# Editing a nanobody against a Selenomonas DUF1659 domain-containing protein

Target, the DUF1659 domain-containing protein: METKKEDQTCSLKLKFIKGQTAAGKDVYAVVTFPHVNPEVADSDVYEVAALLGRLQERTISAIVREDSASLIAVG

Starting nanobody: EVQLVESGGGLVQPGRSLTLSCAASGFISSNNPMGWYRQAPGKQRELVAAIEDGKTDYADSVKGRFTISRDNAKNSIYLQMNSLRPEDTALYYCAAIDMYPGINLYWGQGTQVTVSS

Co-folded model of the target and the binder:
Amino acid sequence: METKKEDQTCSLKLKFIKGQTAAGKDVYAVVTFPHVNPEVADSDVYEVAALLGRLQERTISAIVREDSASLIAVG
Amino acid sequence: EVQLVESGGGLVQPGRSLTLSCAASGFISSNNPMGWYRQAPGKQRELVAAIEDGKTDYADSVKGRFTISRDNAKNSIYLQMNSLRPEDTALYYCAAIDMYPGINLYWGQGTQVTVSS
């Protein structure tokens, strides 16, 4: 049985440190780019994040790639 | 489809200057984020400078020496590299982020900069 992916989506999330609580814990903000081409390699997604992050004038804490797809049976 | 063509690389002595150019064609607009990356032998590729809508930022190692700029009429970006050092020796790549209809990253072929006595 062969399977394939259907309805693929890819999102890029940039997690930034936006401040600290009075107790000194980091407070985070997340910026999401929900329309990344699913075929883009992880290394290029990382470089997109690096470039976009430099332009945000904030410290990137994490770069997250989220992929979603339905799996269906074929034939 | 987006194409990026770099030029301006070469062999120069330490302390000298070079200007790199990157001409964009295709569906890239003047508002798309663009930047310069470099890769030295045996090292990972690193972001050197970025520009979007007049906003710029630089790697710490090049601040005060390198300036990125954009000429919207020519759909081009530039990297003015002053006070060049041997550690700036690398293959320099232009990159552009296409934001519509989905995010893609495009690379140029690279232009070599060699700083040596």
């Amino acid at each position: 049985m062969e399977t394939k992916k259907e309805d693929q989506t890819c999102s890029l999330k940039l997690k930034f440190i936006k401040g600290q609580t009075a107790a000194g814990k980091d407070v985070y903000a997340v910026v999401t780019f929900p329309h990344v081409n699913p075929e883009v390699a992880d290394s290029d997604v990382y470089e997109v994040a690096a470039l976009l992050g430099r332009l945000q004038e904030r410290t990137i804490s994490a770069i997250v790639r989220e992929d979603s797809a339905s799996l269906i049976a074929v034939g | 489809e987006v194409q990026l063509v770099e030029s301006g690389g070469g062999l120069v002595q330490p302390g000298r200057s070079l200007t790199l150019s990157c001409a964009a064609s295709g569906f890239i607009s003047s508002n798309n984020p663009m930047g310069w990356y470099r890769q030295a032998p045996g090292k990972q590729r690193e972001l050197v400078a970025a520009i979007e809508d007049g906003k710029t930022d630089y790697a710490d190692s090049v601040k005060g020496r390198f300036t990125i700029s954009r000429d919207n009429a020519k759909n081009s970006i530039y990297l003015q590299m002053n006070s060049l050092r041997p550690e700036d020796t690398a293959l320099y790549y232009c990159a552009a982020i296409d934001m519509y209809p989905g995010i893609n990253l495009y690379w140029g072929q690279g232009t070599q900069v060699t700083v040596s006595s």

Residues are numbered sequentially along each chain, not by an antibody scheme. All structures and binding effects here are model predictions, and experiments might show something different.

The target site had two parts. A helix presented hydrophobic Val48, Leu51, Leu52 and Leu55 beside charged Asp44, Glu47 and Arg54, and a neighboring strand and loop supplied Phe33, His35, Val36 and Asn37. The binder covered the helix with framework residues and all three CDR loops, while its CDR3 also ran alongside the strand and loop. Each candidate was built on and compared with the current lead, initially the starting nanobody.

Candidate 1 put leucine in place of Gly102 in the binder's CDR3, and the predicted effect was positive. Glycine had only grazed target His35, whereas leucine packed against both His35 and Asn37, and binder Ile103 also gained packing with His35. The added side chain probably covered loop surface that glycine left open. This became the current lead.

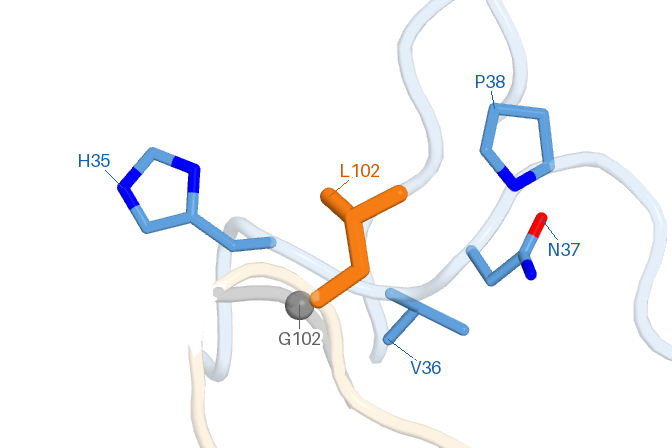
Leucine (orange) in place of binder Gly102 (gray), with target His35, Val36, Asn37 and Pro38 in blue. Here and below, any dashes link polar atoms that lie close in one sampled model; a bond that most other predictions lack is treated as absent in the text.

Candidate 2 combined leucine in place of Glu52, glutamine in place of Asp57 and glutamate in place of Ala59 in CDR2 with asparagine in place of Ile103 in CDR3. The modelled interface deteriorated sharply, and the binder could not be placed reliably. Ile103 had nestled against target Phe33, Val36 and Val48, a nonpolar patch that would probably suit an amide poorly. However, the binder also gave up Asp57, its salt-bridge partner for target Arg54, so the cause was not isolated.

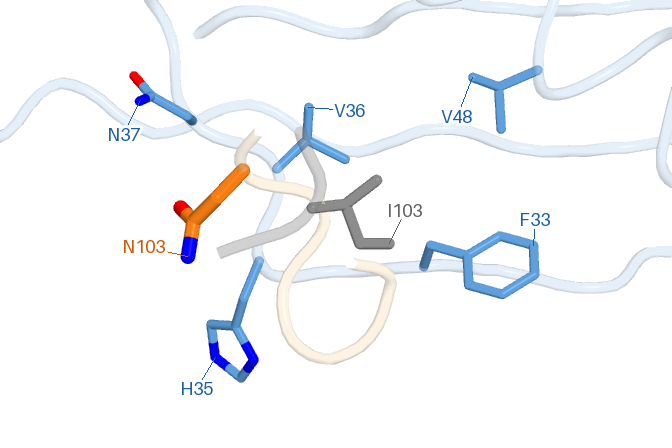
Asparagine in place of binder Ile103, with target Phe33, His35, Val36, Asn37 and Val48.

Candidate 3 carried phenylalanine in place of Ile103 and lysine in place of Leu105, both in CDR3. The pair was computed to be strongly unfavorable, with no dependable bound arrangement. Both original side chains had rested on target Val48. A rigid ring may have crowded that patch, or lysine may have paid a cost for burying its charge, despite the nearby target Asp44.

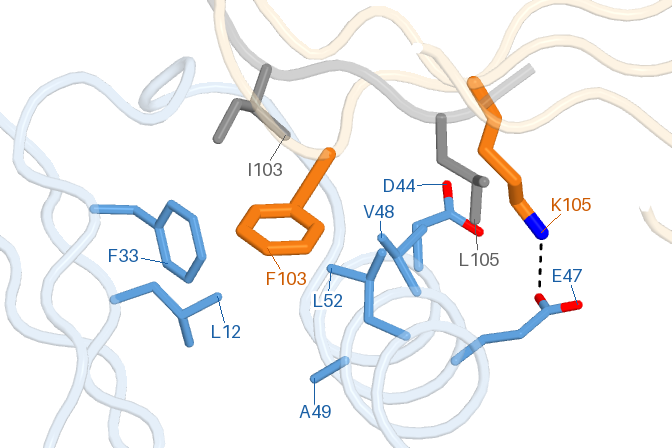
Phenylalanine in place of binder Ile103 and lysine in place of Leu105, with target residues including Phe33, Asp44, Glu47 and Val48.

Candidate 4 had methionine in place of Ala50 and tyrosine in place of Asp57 in CDR2. The predicted effect was negative. Methionine met target Leu51 and Leu55, as alanine had, while tyrosine traded the salt bridge to target Arg54 for a hydrogen bond. Binder Tyr58 lost its backbone hydrogen bond to Arg54, and binder Pro33 came off target Leu52, suggesting that the extra bulk shifted the binder on the helix.

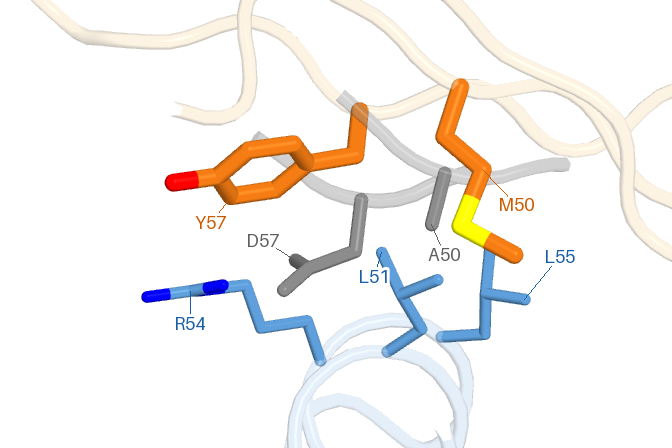
Methionine in place of binder Ala50 and tyrosine in place of Asp57, with target Leu51, Arg54 and Leu55.

Candidate 5 put leucine in place of Ile103, which left the modelled interface about as good as before. Leucine kept the packing with target Phe33, Val36 and Val48 and the backbone hydrogen bonds to His35 and Asn37, though it no longer packed against His35. The patch apparently accepted either branching pattern in an aliphatic side chain of this size. The current lead kept isoleucine.

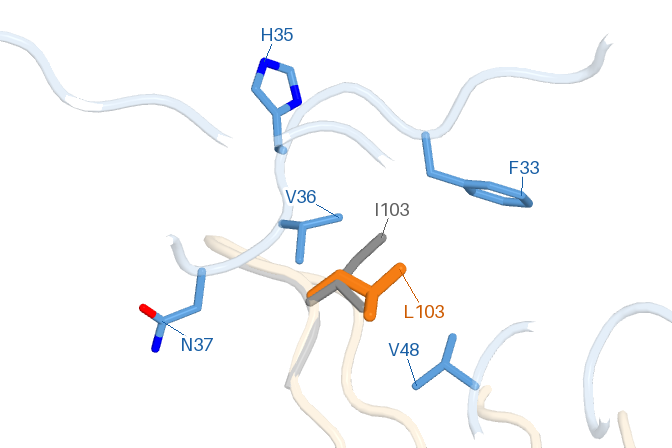
Leucine in place of binder Ile103, with target Phe33, His35, Val36, Asn37 and Val48.

Candidate 6 brought together glutamine in place of both Asp57 and Tyr58, valine in place of Ile97 and lysine in place of Leu105. The predicted effect was strongly negative, and the binder's position became uncertain. In CDR3, Ile97 had covered target Val48, Leu51 and Leu52, and Leu105 had lain against Asp44 and Val48. Shortening one and charging the other may have undermined this hydrophobic center, although the CDR2 edits beside target Arg54 could also have contributed.

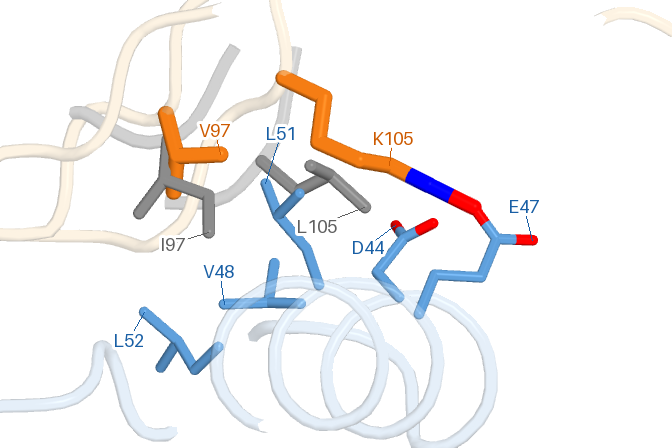
Lysine in place of binder Leu105 and valine in place of Ile97, with target Asp44, Glu47, Val48, Leu51 and Leu52.

Candidate 7 paired leucine in place of Ile28 in CDR1 with glutamine in place of Glu52 in CDR2, and the modelled interface improved. Position 28 made no lasting target contact in either form, and glutamine leaned on target Leu55 just as glutamate had. A neutral amide may be easier to hold against a leucine than a charged carboxylate, but neither edit was tested alone. Both were carried forward.

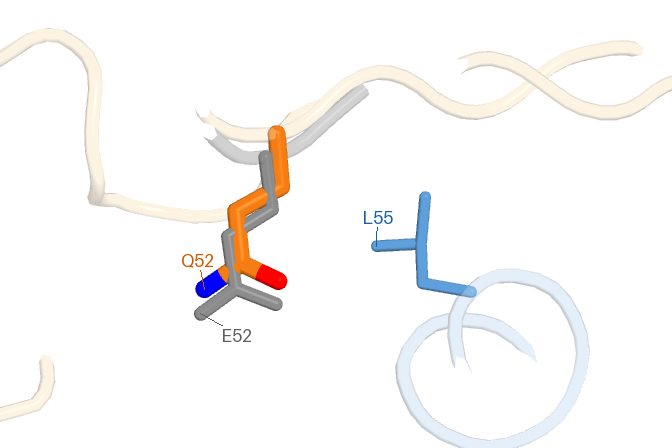
Glutamine in place of binder Glu52, with target Leu55.

Candidate 8 had valine in place of Met34 in CDR1 and arginine in place of Ile103. This was computed to be highly unfavorable, and no trustworthy complex emerged. Met34 had only brushed target Leu51, whereas Ile103 had sat against Phe33, His35 and Val36. A long, charged side chain on that largely nonpolar patch was a plausible cause, though the edit at 34 might have disturbed the nanobody itself.

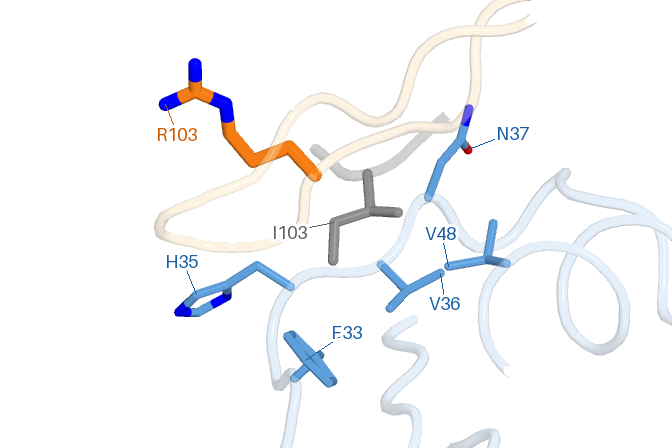
Arginine in place of binder Ile103, with target Phe33, His35, Val36, Asn37 and Val48.

Candidate 9 put asparagine in place of Asp57 and glycine in place of Leu102. The modelled interface deteriorated greatly. Asparagine hydrogen-bonded to the backbone of target Arg54 but could not form the salt bridge, and glycine gave up the packing with target His35 and Asn37. Since leucine alone had helped in candidate 1, its removal probably explained part of the decline.

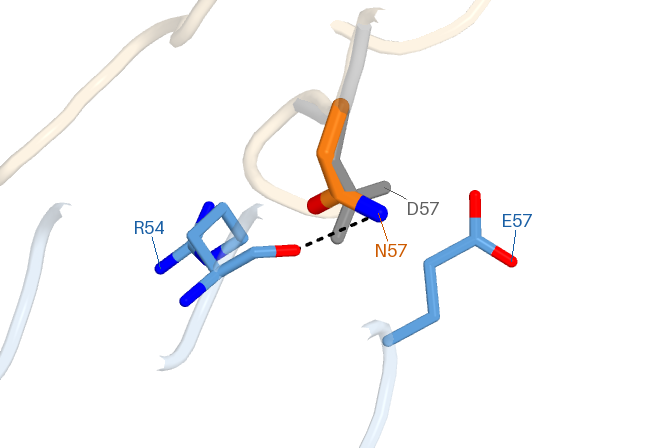
Asparagine in place of binder Asp57, with target Arg54 and Glu57.

Candidate 10, with alanine in place of Pro101 in CDR3, had a negative predicted effect. Either residue only skimmed target His35, so local contacts did not explain the result. Farther away, binder Pro33 left target Leu52, and binder Tyr37 lost its packing with target Glu47, its hydrogen bond moving from that residue's backbone to its side chain. The loop may have settled differently with alanine.

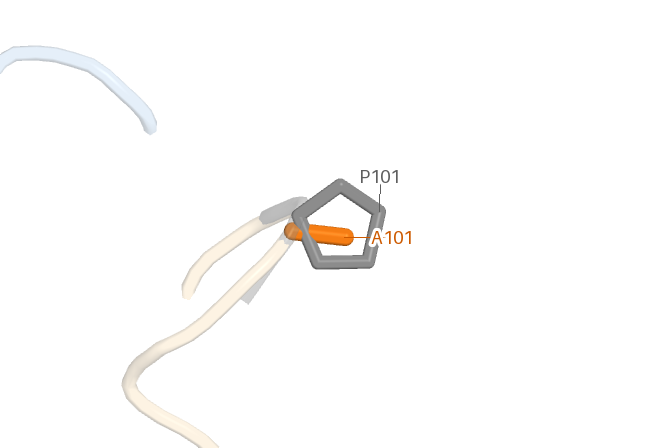
Alanine in place of binder Pro101, with no target residue near enough to draw.

Candidate 11 combined aspartate in place of Ile51, histidine in place of Gln52, and glutamate in place of both Asp57 and Leu102. The set was computed to be unfavorable. Histidine still met target Leu55, and binder Glu57 preserved the salt bridge to target Arg54. However, binder Glu102 kept target Asn37 while losing His35, Asp51 lacked isoleucine's faint contact with target Leu55, and binder Pro33 lost its helix packing. Poorer coverage of His35 was one of several possible causes.

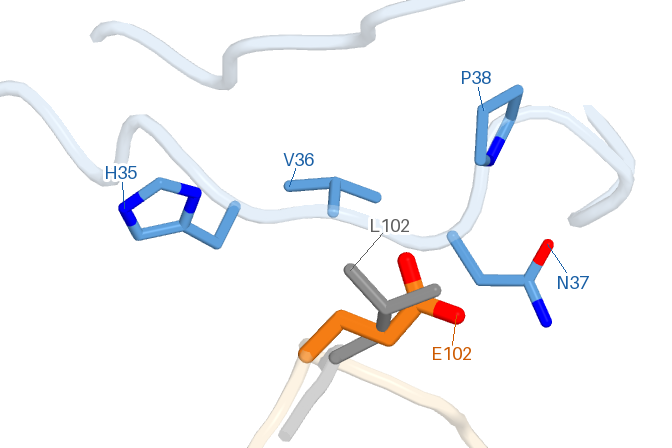
Glutamate in place of binder Leu102, with target His35, Val36, Asn37 and Pro38.

Candidate 12 put isoleucine in place of Gly35 in CDR1, with a strongly negative predicted effect. Isoleucine packed against target Leu51, which glycine had scarcely reached. In exchange, binder Pro33 lost target Leu51 and Leu52, and binder Tyr37 lost its hydrogen bond to the backbone of target Glu47. The branched side chain probably acted as a wedge, making its own contact while holding its neighbors off the helix.

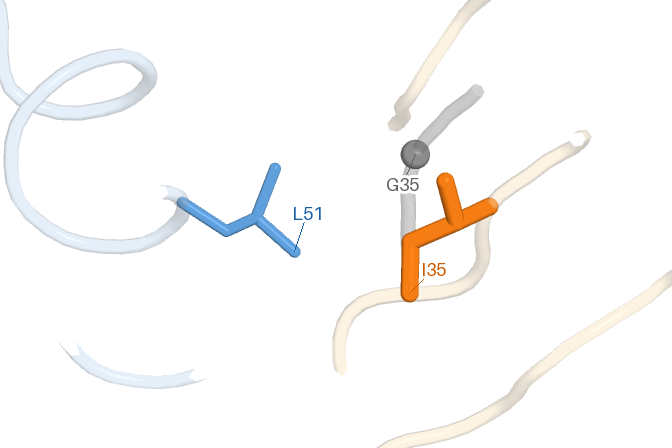
Isoleucine in place of binder Gly35, with target Leu51.

Candidate 13 had phenylalanine in place of Ile97 in CDR3, and the modelled interface deteriorated severely. The ring reached the same target residues, Val48, Leu51 and Leu52, and binder Ala50 gained packing with Leu51. Yet binder Pro33 again lost the helix, and Tyr37 its bond to the target Glu47 backbone. Both side chains are hydrophobic, so the likelier problem was size or shape.

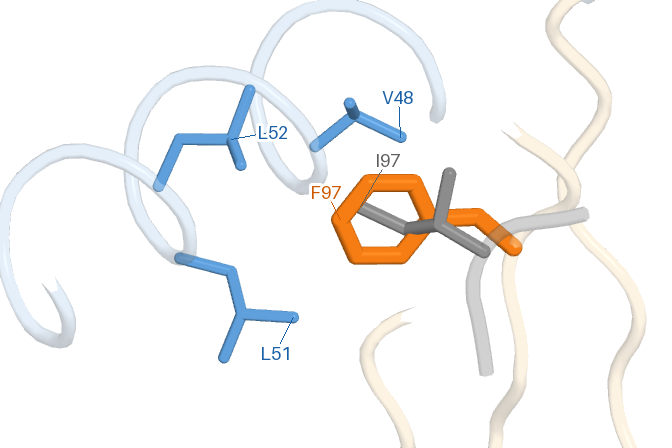
Phenylalanine in place of binder Ile97, with target Val48, Leu51 and Leu52.

Candidate 14 carried serine in place of Pro33, glutamate in place of Tyr58, asparagine in place of Pro101 and isoleucine in place of Leu105. The predicted effect was roughly neutral. Serine only grazed the target leucines, and binder Gln52 lost target Leu55. Meanwhile, Ile105 added packing with target Glu47, binder Tyr37 and Ala50 gained target Leu51, and binder Asp60 formed a salt bridge with target Arg54. Contacts at 58 and 101 were unchanged. Gains and losses may have cancelled, and the edits were not kept.

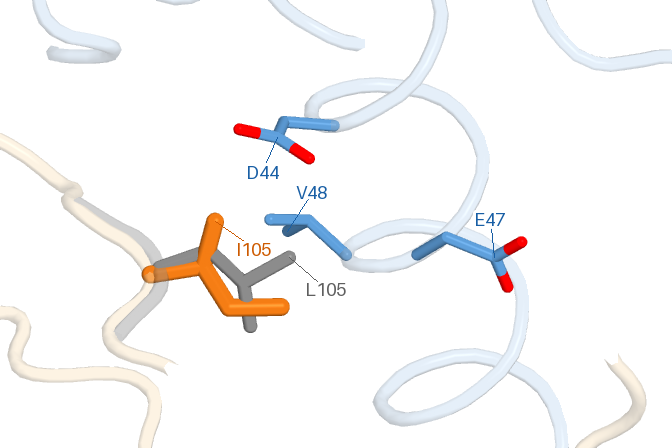
Isoleucine in place of binder Leu105, with target Asp44, Glu47 and Val48.

Candidate 15 put glycine in place of Asp57 in CDR2, an edit computed to be favorable. The salt bridge to target Arg54 disappeared, leaving only glancing contact with Arg54 and Leu55. However, binder Ala50 gained packing with target Leu51 and Arg54, and binder Tyr37 with Leu51. Removing the side chain may have let the binder settle more snugly, and an exposed salt bridge often contributes little because water competes for both charges. This became the current lead.

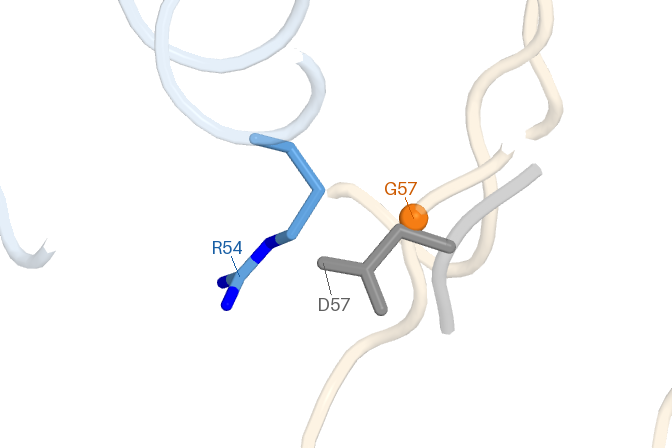
Glycine in place of binder Asp57, with target Arg54.

Candidate 16 spanned all three CDRs, with aspartate in place of Asn32, glutamate in place of Gly54, arginine in place of Asp98 and histidine in place of Tyr100. The modelled interface improved. None of these positions touched the target consistently before or after, so contacts offered no explanation. Loop conformation or longer-range electrostatics might have been involved. All four edits were carried forward.

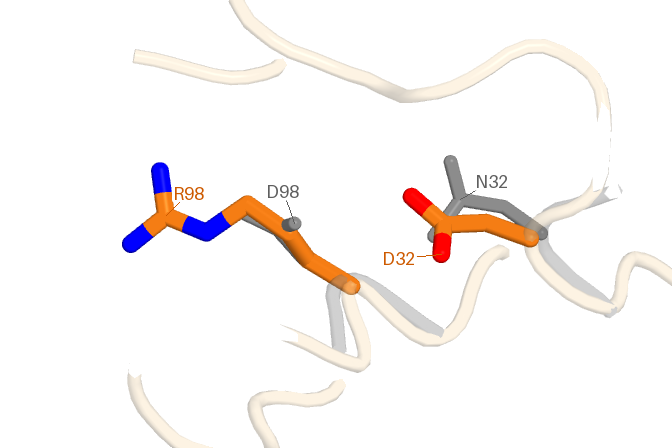
Aspartate in place of binder Asn32 and arginine in place of Asp98, with no target residue near enough to draw.

Candidate 17 paired tyrosine in place of Ala50 with aspartate in place of Ile103. The predicted effect was strongly negative, and the bound geometry was left unresolved. Ala50 had fitted against target Leu51, Arg54 and Leu55, where a large ring may have lacked room. Aspartate would have brought a charge against target Phe33 and Val36. Either edit could have been responsible.

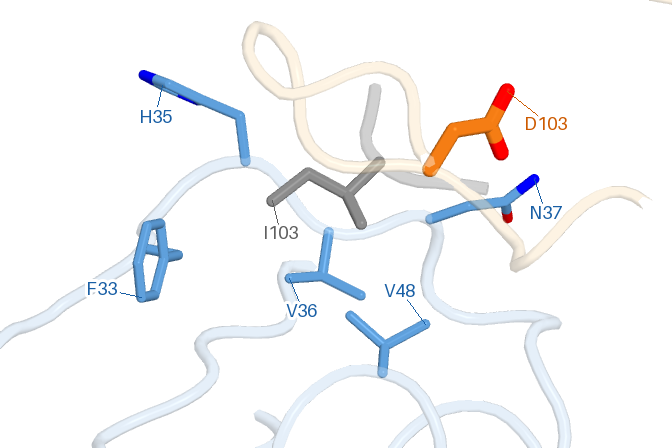
Aspartate in place of binder Ile103, with target Phe33, His35, Val36, Asn37 and Val48.

Candidate 18, with valine in place of Asn104 in CDR3, was computed to be about neutral. Valine still packed against target Asn37 but lost the hydrogen bond to it, suggesting that this bond added little on balance. Asparagine stayed in the current lead.

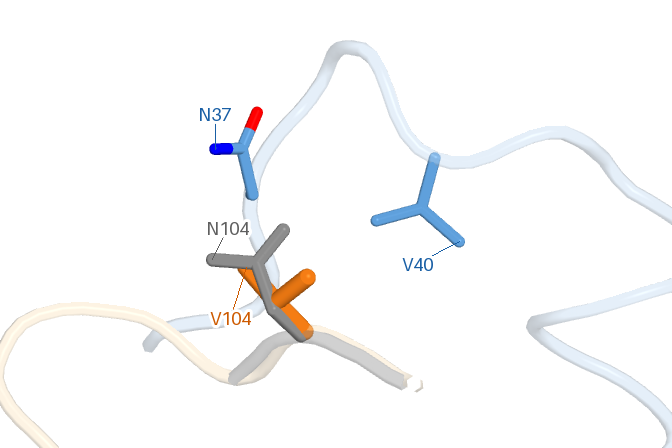
Valine in place of binder Asn104, with target Asn37 and Val40.

Candidate 19 had isoleucine in place of Leu28, aspartate in place of both Gly57 and Arg98, and glycine in place of Leu102. The modelled interface deteriorated sharply. Binder Asp57 regained its salt bridge with target Arg54, and Gly102 made a backbone hydrogen bond with target His35. Against that, leucine's packing with His35 and Asn37 vanished, binder Tyr37 lost target Glu47, and binder Pro33 moved from target Leu52 to Leu51 and Leu55. The added polar contacts apparently could not offset these combined changes.

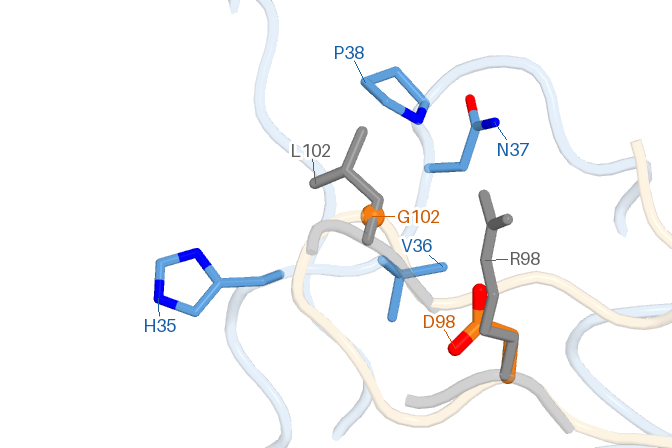
Glycine in place of binder Leu102 and aspartate in place of Arg98, with target His35, Val36, Asn37 and Pro38.

The best design overall was candidate 16, which also carried the edits of candidates 1, 7 and 15. It was computed to be far more favorable than the starting nanobody, and its interface was predicted with confidence.

Final nanobody: EVQLVESGGGLVQPGRSLTLSCAASGFLSSNDPMGWYRQAPGKQRELVAAIQDEKTGYADSVKGRFTISRDNAKNSIYLQMNSLRPEDTALYYCAAIRMHPLINLYWGQGTQVTVSS

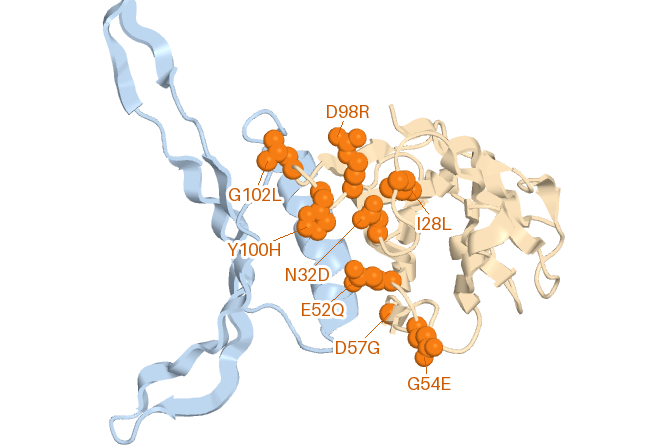
The final complex, with the target pale blue, the binder pale orange and the side chains that differ from the start as orange spheres.

Along the target's strand and loop, the predictions favored aliphatic side chains in the binder's CDR3. Leucine at 102 covered target His35 and Asn37, while isoleucine or leucine at 103 bonded to their backbone and joined binder Met99 against target Phe33. Every candidate with a polar, charged or aromatic residue at 103, or lysine at 105, fared much worse, although each carried other edits too. Position 104 accepted either asparagine or valine.

On the target helix, the predictions favored a close hydrophobic fit: isoleucine at binder position 97, leucine or perhaps isoleucine at 105, and small residues at 35, 50 and 57. Binder framework residues completed the surface, with Leu47 against target Leu51 and Arg54, Trp107 hydrogen-bonded to target Asp44, and Tyr37 to the backbone of target Glu47. The clearest things to avoid were isoleucine at 35 and phenylalanine at 97, and bulk at 50 was also suspect. A salt bridge from position 57 to target Arg54 was dispensable, since the predictions preferred glycine there, accompanied by fuller packing around target Leu51.